Edits to a minibinder against a Histidinibacterium aquaticum Hint domain

A tyrosine on one of the target's strands marks the binding site, which also holds leucine and isoleucine side chains and several arginine-bearing loops. The target is a Hedgehog/Intein (Hint) domain-containing protein from Histidinibacterium aquaticum, and the binder is a helical protein of 66 residues. All structures and effects on binding described here come from computation, not experiment.

Target sequence: MKIRAGAFRVGRQGVVPEPAGLTPGTEILTLDGPMPVEHLLPGDRIITRDLGLCTLAGIHRQEAEVSPVRVAAGSIGYTRPDAPQVVGPGTVVHLRDWRAEAIFGRPTAQVPILKLADGEFVAPLPRRRMALLTLEFDAPHIVYAGGLQVVF

Starting binder sequence: MMTEEEEFERELREMQERAEEIRELAGPDNPRVRRQLDALFELFSYDGDPLDAAREVLREIERQVR

Backbone model:
């Protein structure tokens, strides 16, 4: 099953899209080192888990009022992130830690961050207006963003 | 025949050695290559990451130093 960028939230009566994106200052792993997401340009060589080097096609920025999700340091992956990270609630992450097997019954999973919310290590924050940035490629890829593995 | 785990560890070690050789070839006054190697070593630090991605990054850095 594939999870698209711009994930959704399932309610009682239907699906409500949740804004996805990285916050300004989040570092993306590129061929030229870690780079703040807001400094990336089309043509930049992004390091991806699934392909290696992938050329960035574009960057999309929106201002949205959301309940961002805070990911505590060391809470996803084996020792990542190194510091707390804040992302848009619909941001899809690639899981390889215990949650993939325990919650989804698979060695890996790609799920919106909101599905991992436990109120402690992965927790929604109060609603606020903020900038959210997403990367555009010609196909979905897994990037390294602030120590998280994020699907765009 | 080596196990998949042993093959992974061997290849990772070989790539780390190649990366250190690039550092020496590029010299101390090449900040671009230093940043590229920092990115590569960060990539090596993710457990269970596919070696294909790291191999491609390493190959590209090697190409730029030659």
């Amino acid at each position: 099953m594939k999870i698209r960028a711009g994930a959704f939230r399932v309610g009682r009566q239907g699906v409500v899209p949740e804004p996805a994106g990285l916050t300004p200052g989040t570092e993306i792993l590129t061929l030229d080192g870690p780079m703040p997401v807001e400094h990336l340009l089309p043509g930049d060589r992004i390091i991806t888990r699934d392909l290696g080097l992938c050329t960035l096609a574009g960057i999309h920025r929106q201002e949205a009022e959301v309940s961002p999700v805070r990911v505590a340091a060391g809470s996803i992956g084996y020792t990542r992130p190194d510091a707390p990270q804040v992302v848009g609630p619909g941001t899809v992450v690639h899981l390889r830690d215990w949650r993939a097997e325990a919650i989804f019954g698979r060695p890996t999973a790609q799920v919106p961050i909101l599905k991992l919310a436990d109120g402690e290590f992965v927790a929604p924050l109060p609603r606020r207006r903020m900038a959210l940035l997403t990367l555009e490629f010609d196909a979905p890829h897994i990037v390294y963003a602030g120590g998280l593995q994020v699907v765009f | 025949m080596m196990t998949e785990e042993e093959e992974f560890e061997r290849e990772l070690r070989e790539m780390q050695e190649r990366a250190e050789e690039i550092r020496e070839l590029a010299g101390p006054d090449n900040p671009r290559v230093r940043r590229q190697l920092d990115a590569l070593f960060e990539l090596f630090s993710y457990d269970g990451d596919p070696l294909d991605a790291a191999r491609e990054v390493l190959r590209e850095i090697e190409r730029q130093v030659r």

The starting binder uses its second and third helices and the loop between them. Its L43 rests against that tyrosine, target Y144, and against target I47, while its Y46 lies against target R80, Y144 and G147. On the third helix, binder V57 meets target I47 and L53. Each round edits the parent sequence, the best design so far, and is compared with it.

In round 1, with P50L, the predicted association with the target deteriorates. Proline and leucine at this binder loop position both lie against target R49, but the neighboring binder D49 loses its hydrogen bond to target Y144 and its close fit against R49. Proline restricts the backbone, so it may help hold the loop in a shape that suits those contacts. The edit is dropped.

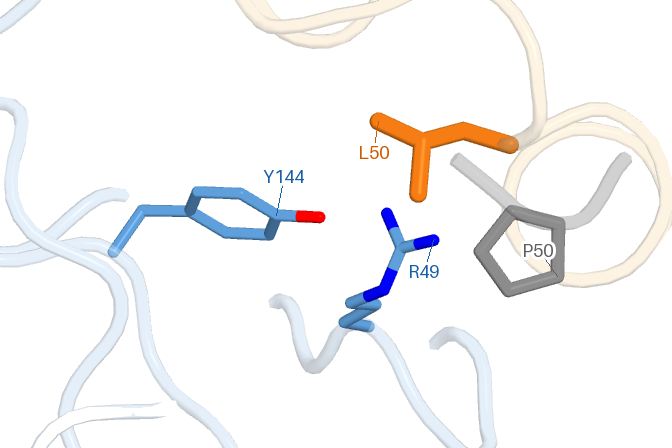
P50L is shown with target R49 and Y144, with the old side chain gray, the new one orange and target residues blue. Only one of the repeated predictions is pictured each time, with dashes for its possible hydrogen bonds; the text follows the consensus of the predictions, so the two can differ.

With R35N, Q36V and D49W in place in round 2, predicted binding falls. On the second helix, binder position 35 loses a marginal contact, and position 36 trades a hydrogen bond to target D32 for nonpolar contact with L31 and G33. In the loop, tryptophan makes no lasting contact where aspartate had a salt bridge to target R49 and a hydrogen bond to Y144. The binder also shifts on the target. The lost polar links may matter, but no single edit can be blamed, and none is kept.

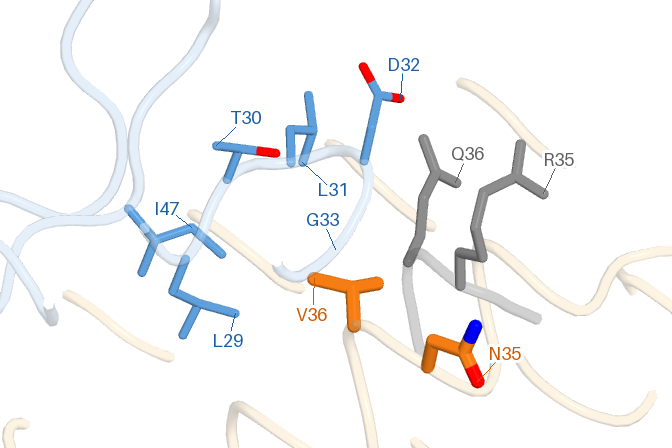
Q36V and R35N are shown with target L29, T30, L31, D32, G33 and I47.

Round 3 sets R32Y, G48D and A53Y against the parent sequence, and the prediction is roughly equivalent. Binder Y32 replaces a salt bridge to target D32 with a hydrogen bond, and binder D48 forms a salt bridge to target R96. On the third helix, binder Y53 covers target R49 through G52 and bonds to the backbone of D50. Binder Q36 and D47, however, lose contacts with target D32 and Y78. Gains and losses may cancel, and the parent sequence stands.

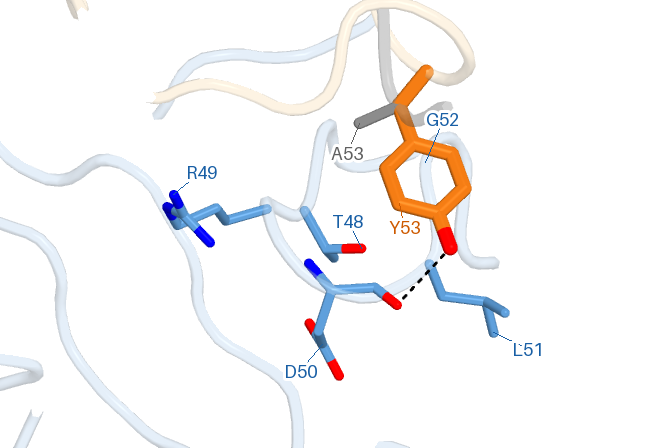
A53Y is shown with target T48, R49, D50, L51 and G52.

With D47N in round 4, the modelled association improves. The binder's loop aspartate lay against target Y78, whereas the asparagine hydrogen-bonds through its backbone to target R96. Binder Q36 loses its hydrogen bond to target D32. Because the new bond uses the backbone, removing the charge may act indirectly, by letting the loop settle differently beside the arginine. D47N enters the parent sequence.

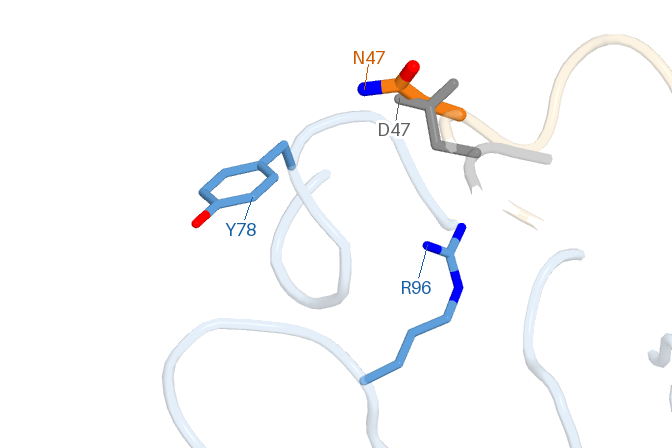
D47N is shown with target Y78 and R96.

In round 5, with D38T in place, predicted binding stays about level. Both residues touch target P34 from the binder's second helix, and no other contact changes. A proline ring offers no partner for a charge, which may explain the indifference. The edit is not adopted.

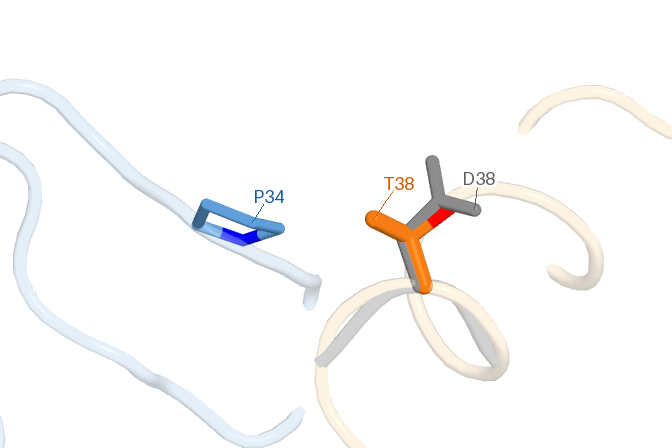
D38T is shown with target P34.

Round 6 compares Y46P with the parent sequence, and binding is predicted to be far weaker. The binder's tyrosine lay against target R80, Y144 and G147, but proline makes no stable contact. Binder Q36 and A39 also lose contacts along target L31 to G33. A broad aromatic ring suits a surface formed by an arginine, a tyrosine and a glycine, although proline may also distort the binder's loop. Y46 stays.

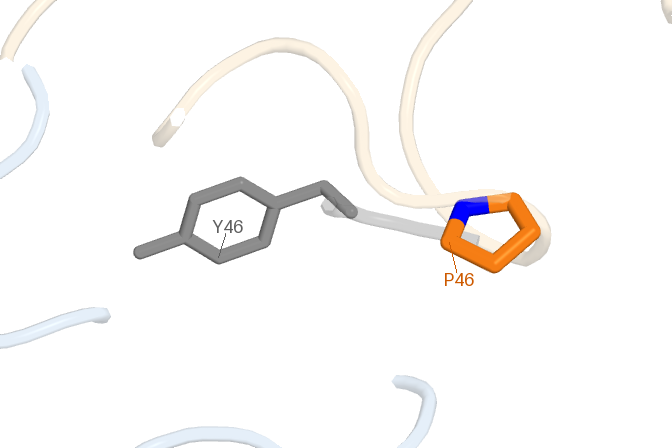
Y46P is shown with the old binder laid onto the new pose and no target residue near enough to draw.

With R35Q, E42N and E56R in round 7, the predicted association deteriorates sharply. In the parent sequence, binder R35 only grazes the target, E42 touches target L29 and pairs with R80, and E56 bonds to the backbone of target L53. The variant cannot be placed reliably on the target, so new contacts cannot be read and the loss cannot be assigned to one edit. All three are discarded.

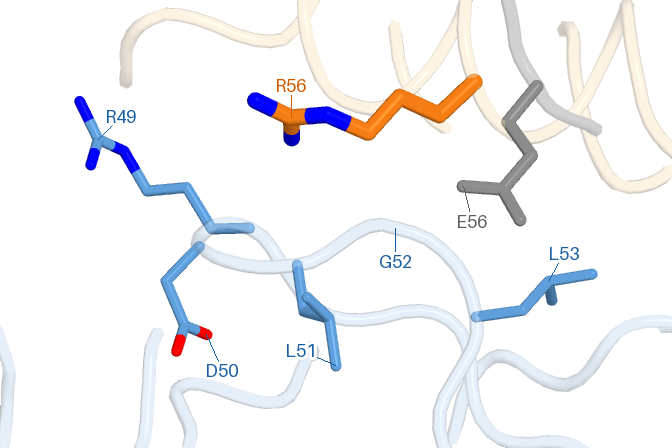
E56R is shown with target R49, D50, L51, G52 and L53.

With E56Q in place in round 8, computed binding stays about level. Glutamine on the binder's third helix keeps the hydrogen bond to the backbone of target L53, adds one to the backbone of L51, and rests on G52 instead of L53. Backbone groups can pair with a neutral amide, so the charge appears unnecessary here. The parent sequence is unchanged.

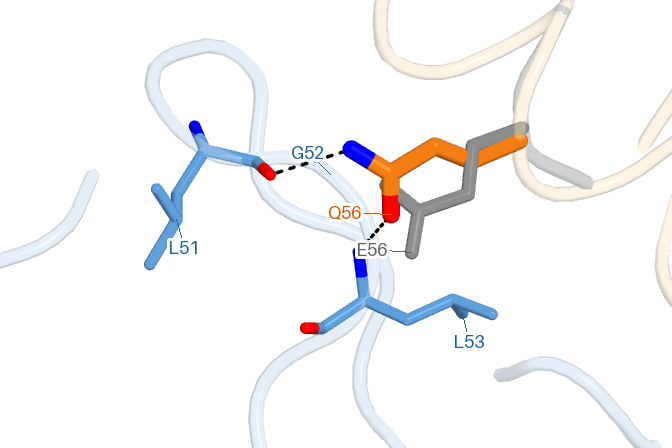
E56Q is shown with target L51, G52 and L53.

In round 9, Q36M, Y46L and E56A are predicted to give far weaker binding than the parent sequence. Binder M36 touches target L31 but lacks glutamine's hydrogen bond to its backbone. Binder L46 reaches target Y144 but no longer R80 or G147, and binder A56 only brushes target G52 and L53. The reduced coverage at position 46 agrees with round 6, though the other edits may contribute. None is retained.

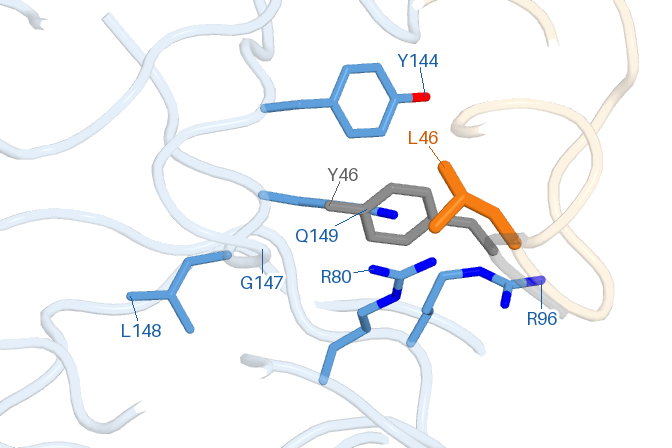
Y46L is shown with target R80, R96, Y144, G147, L148 and Q149.

With L43I in round 10, the modelled association deteriorates. Leucine on the binder's second helix spans target L29, I47 and Y144, while isoleucine reaches only I47. Binder Y46 gains a hydrogen bond to the backbone of target G147, which does not make up the difference. The two side chains are equal in size, so the cause is probably shape, perhaps through the lost contact with Y144. The edit is dropped.

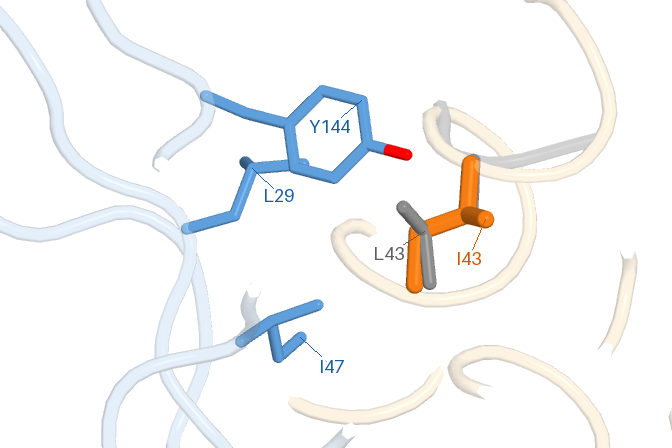
L43I is shown with target L29, I47 and Y144.

With L43A in place in round 11, predicted binding stays about level. Alanine gives up target L29 and I47 but remains against Y144 and hydrogen-bonds to it through the binder backbone. The adjacent binder F44 now meets target I47 and R49, which may compensate. Together with round 10, this suggests that reaching Y144 matters more than bulk. The parent sequence keeps L43.

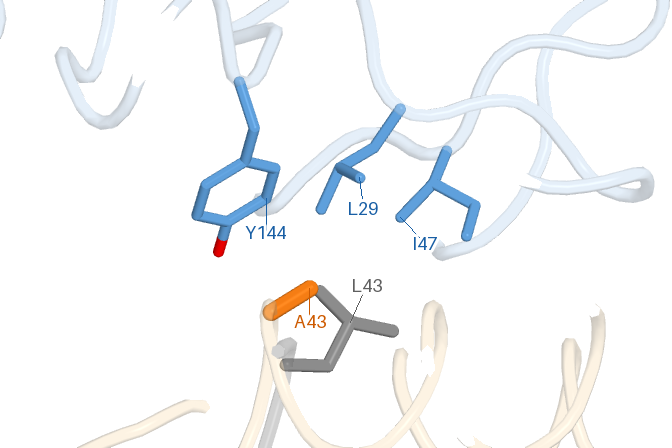
L43A is shown with target L29, I47 and Y144.

Round 12 sets E56D against the parent sequence, and predicted binding is about equivalent. The shorter acid still touches target L53 and bonds to its backbone, and it also contacts G52. This binder position seems to tolerate a shorter side chain as well as a neutral one. The edit is not carried forward.

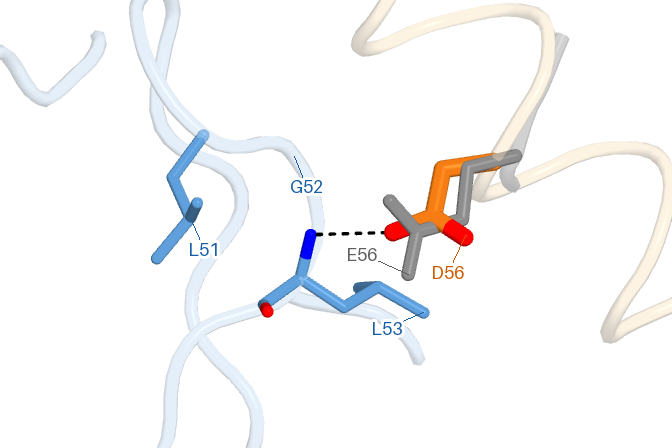
E56D is shown with target L51, G52 and L53.

With E42L, L43V and E56I in round 13, the predicted association roughly holds. Binder L42 stays on target L29 without the salt bridge to R80, and binder I56 lies on target G52 and L53 without the backbone hydrogen bond. Neither polar link therefore looks essential, at least in this combination. Binder V43 is branched like isoleucine but keeps both target I47 and Y144, consistent with a role for the Y144 contact. The parent sequence stands.

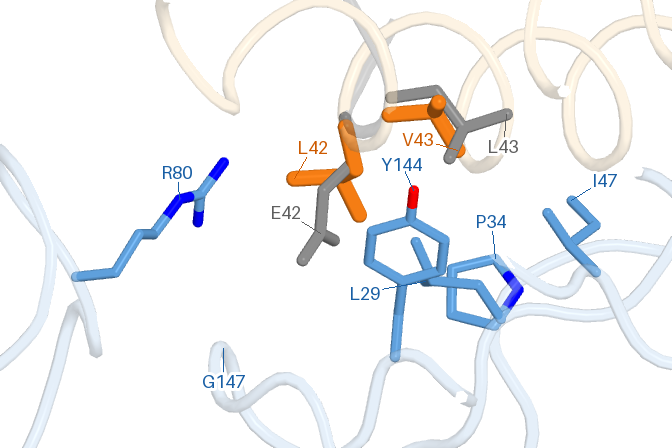
L43V and E42L are shown with target L29, P34, I47, R80, Y144 and G147.

With Y46F, V57G and E60M in place in round 14, predicted binding falls steeply, and no dependable arrangement of the complex emerges. The edits remove the hydroxyl of binder Y46, the side chain with which binder V57 meets target I47 and L53, and the charge of binder E60 beside target L31 and L53. Glycine also tends to destabilize helices, making V57G a plausible cause, but its effect is not isolated. The edits are discarded.

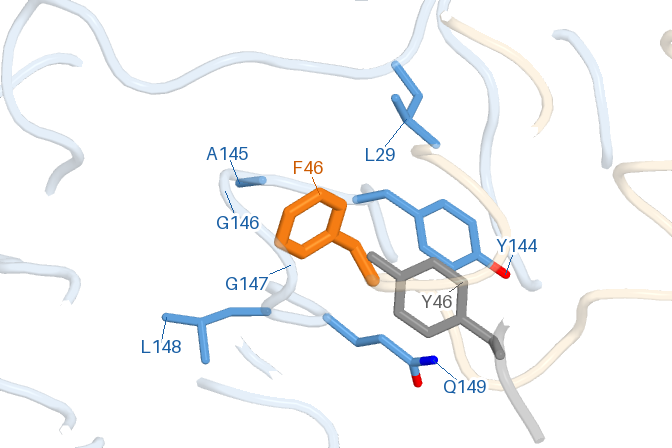
Y46F is shown, laid onto the earlier design's pose, with target L29 and Y144 through Q149.

In round 15, E42Q, D52I and Q64S are predicted to give stronger binding than the parent sequence. Binder Q42 keeps the contact with target L29 but loses the salt bridge to R80. On the third helix, binder I52 skims target D50 to G52, where aspartate made no lasting contact, and binder S64 gives up a faint contact with target L31. Removing an acid near target D50 might ease repulsion, but the contacts do not clearly explain the gain or single out an edit. All three enter the parent sequence.

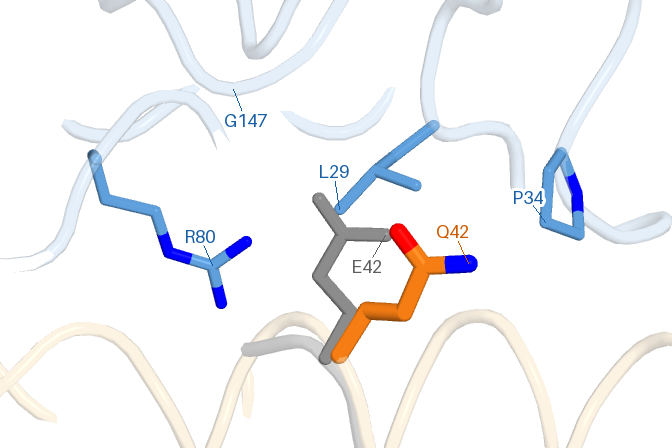
E42Q is shown with target L29, P34, R80 and G147.

With E17A, A53G and R63K in round 16, the modelled association roughly holds. Binder positions 17, on the first helix, and 63, on the third, make no stable target contact before or after, and position 53 remains marginal. Elsewhere, binder R32 gains a salt bridge to target D32, while binder V57 loses contact with target L53. The peripheral location of the edits may explain the even result, and they are not adopted.

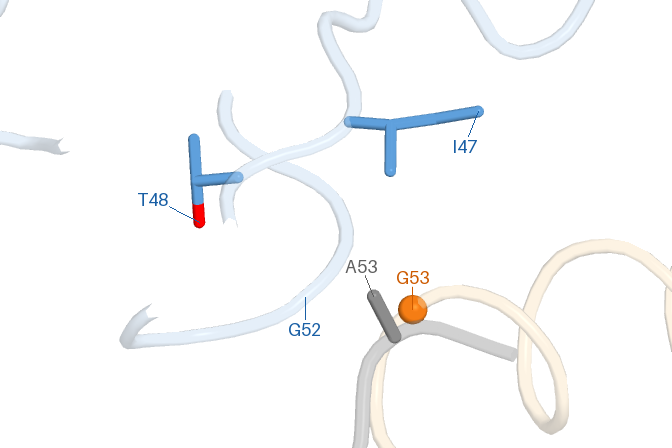
A53G is shown with target I47, T48 and G52.

The best design overall is that of round 15, carrying E42Q, D47N, D52I and Q64S. Its interface is modelled with confidence, and its predicted binding is far stronger than that of the starting binder.

Final binder sequence: MMTEEEEFERELREMQERAEEIRELAGPDNPRVRRQLDALFQLFSYNGDPLIAAREVLREIERSVR

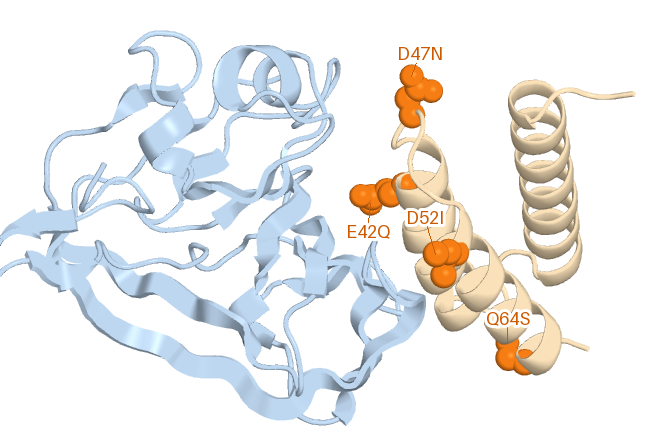
The whole final complex is shown with the target pale blue, the binder pale orange and side chains that differ from the start as orange spheres.

For this target, the predictions favor a binder that closely covers target Y144 and its neighbors. Tyrosine at binder position 46 spans target R80, Y144, G147 and Q149. Position 43 appears to need a nonpolar side chain that stays against Y144, as leucine and alanine do, and binder V57 supplies nonpolar contact with target I47 and L53. In the binder's loop, the predictions favor asparagine over aspartate at 47 and proline over leucine at 50. The favored design also keeps binder D49, which pairs with target R49 and R96 and hydrogen-bonds to Y144 and Q149, although it was never edited alone.

Binder positions 38 and 56 tolerate several side chains, and position 42 can be neutral while still touching target L29. The predictions argue against Y46P, L43I and P50L individually. Tryptophan at 49, leucine at 46, arginine at 56 and glycine at 57 warrant caution, but appear only in unfavorable combinations. Extra contacts around the edge of the site do not by themselves ensure stronger predicted binding.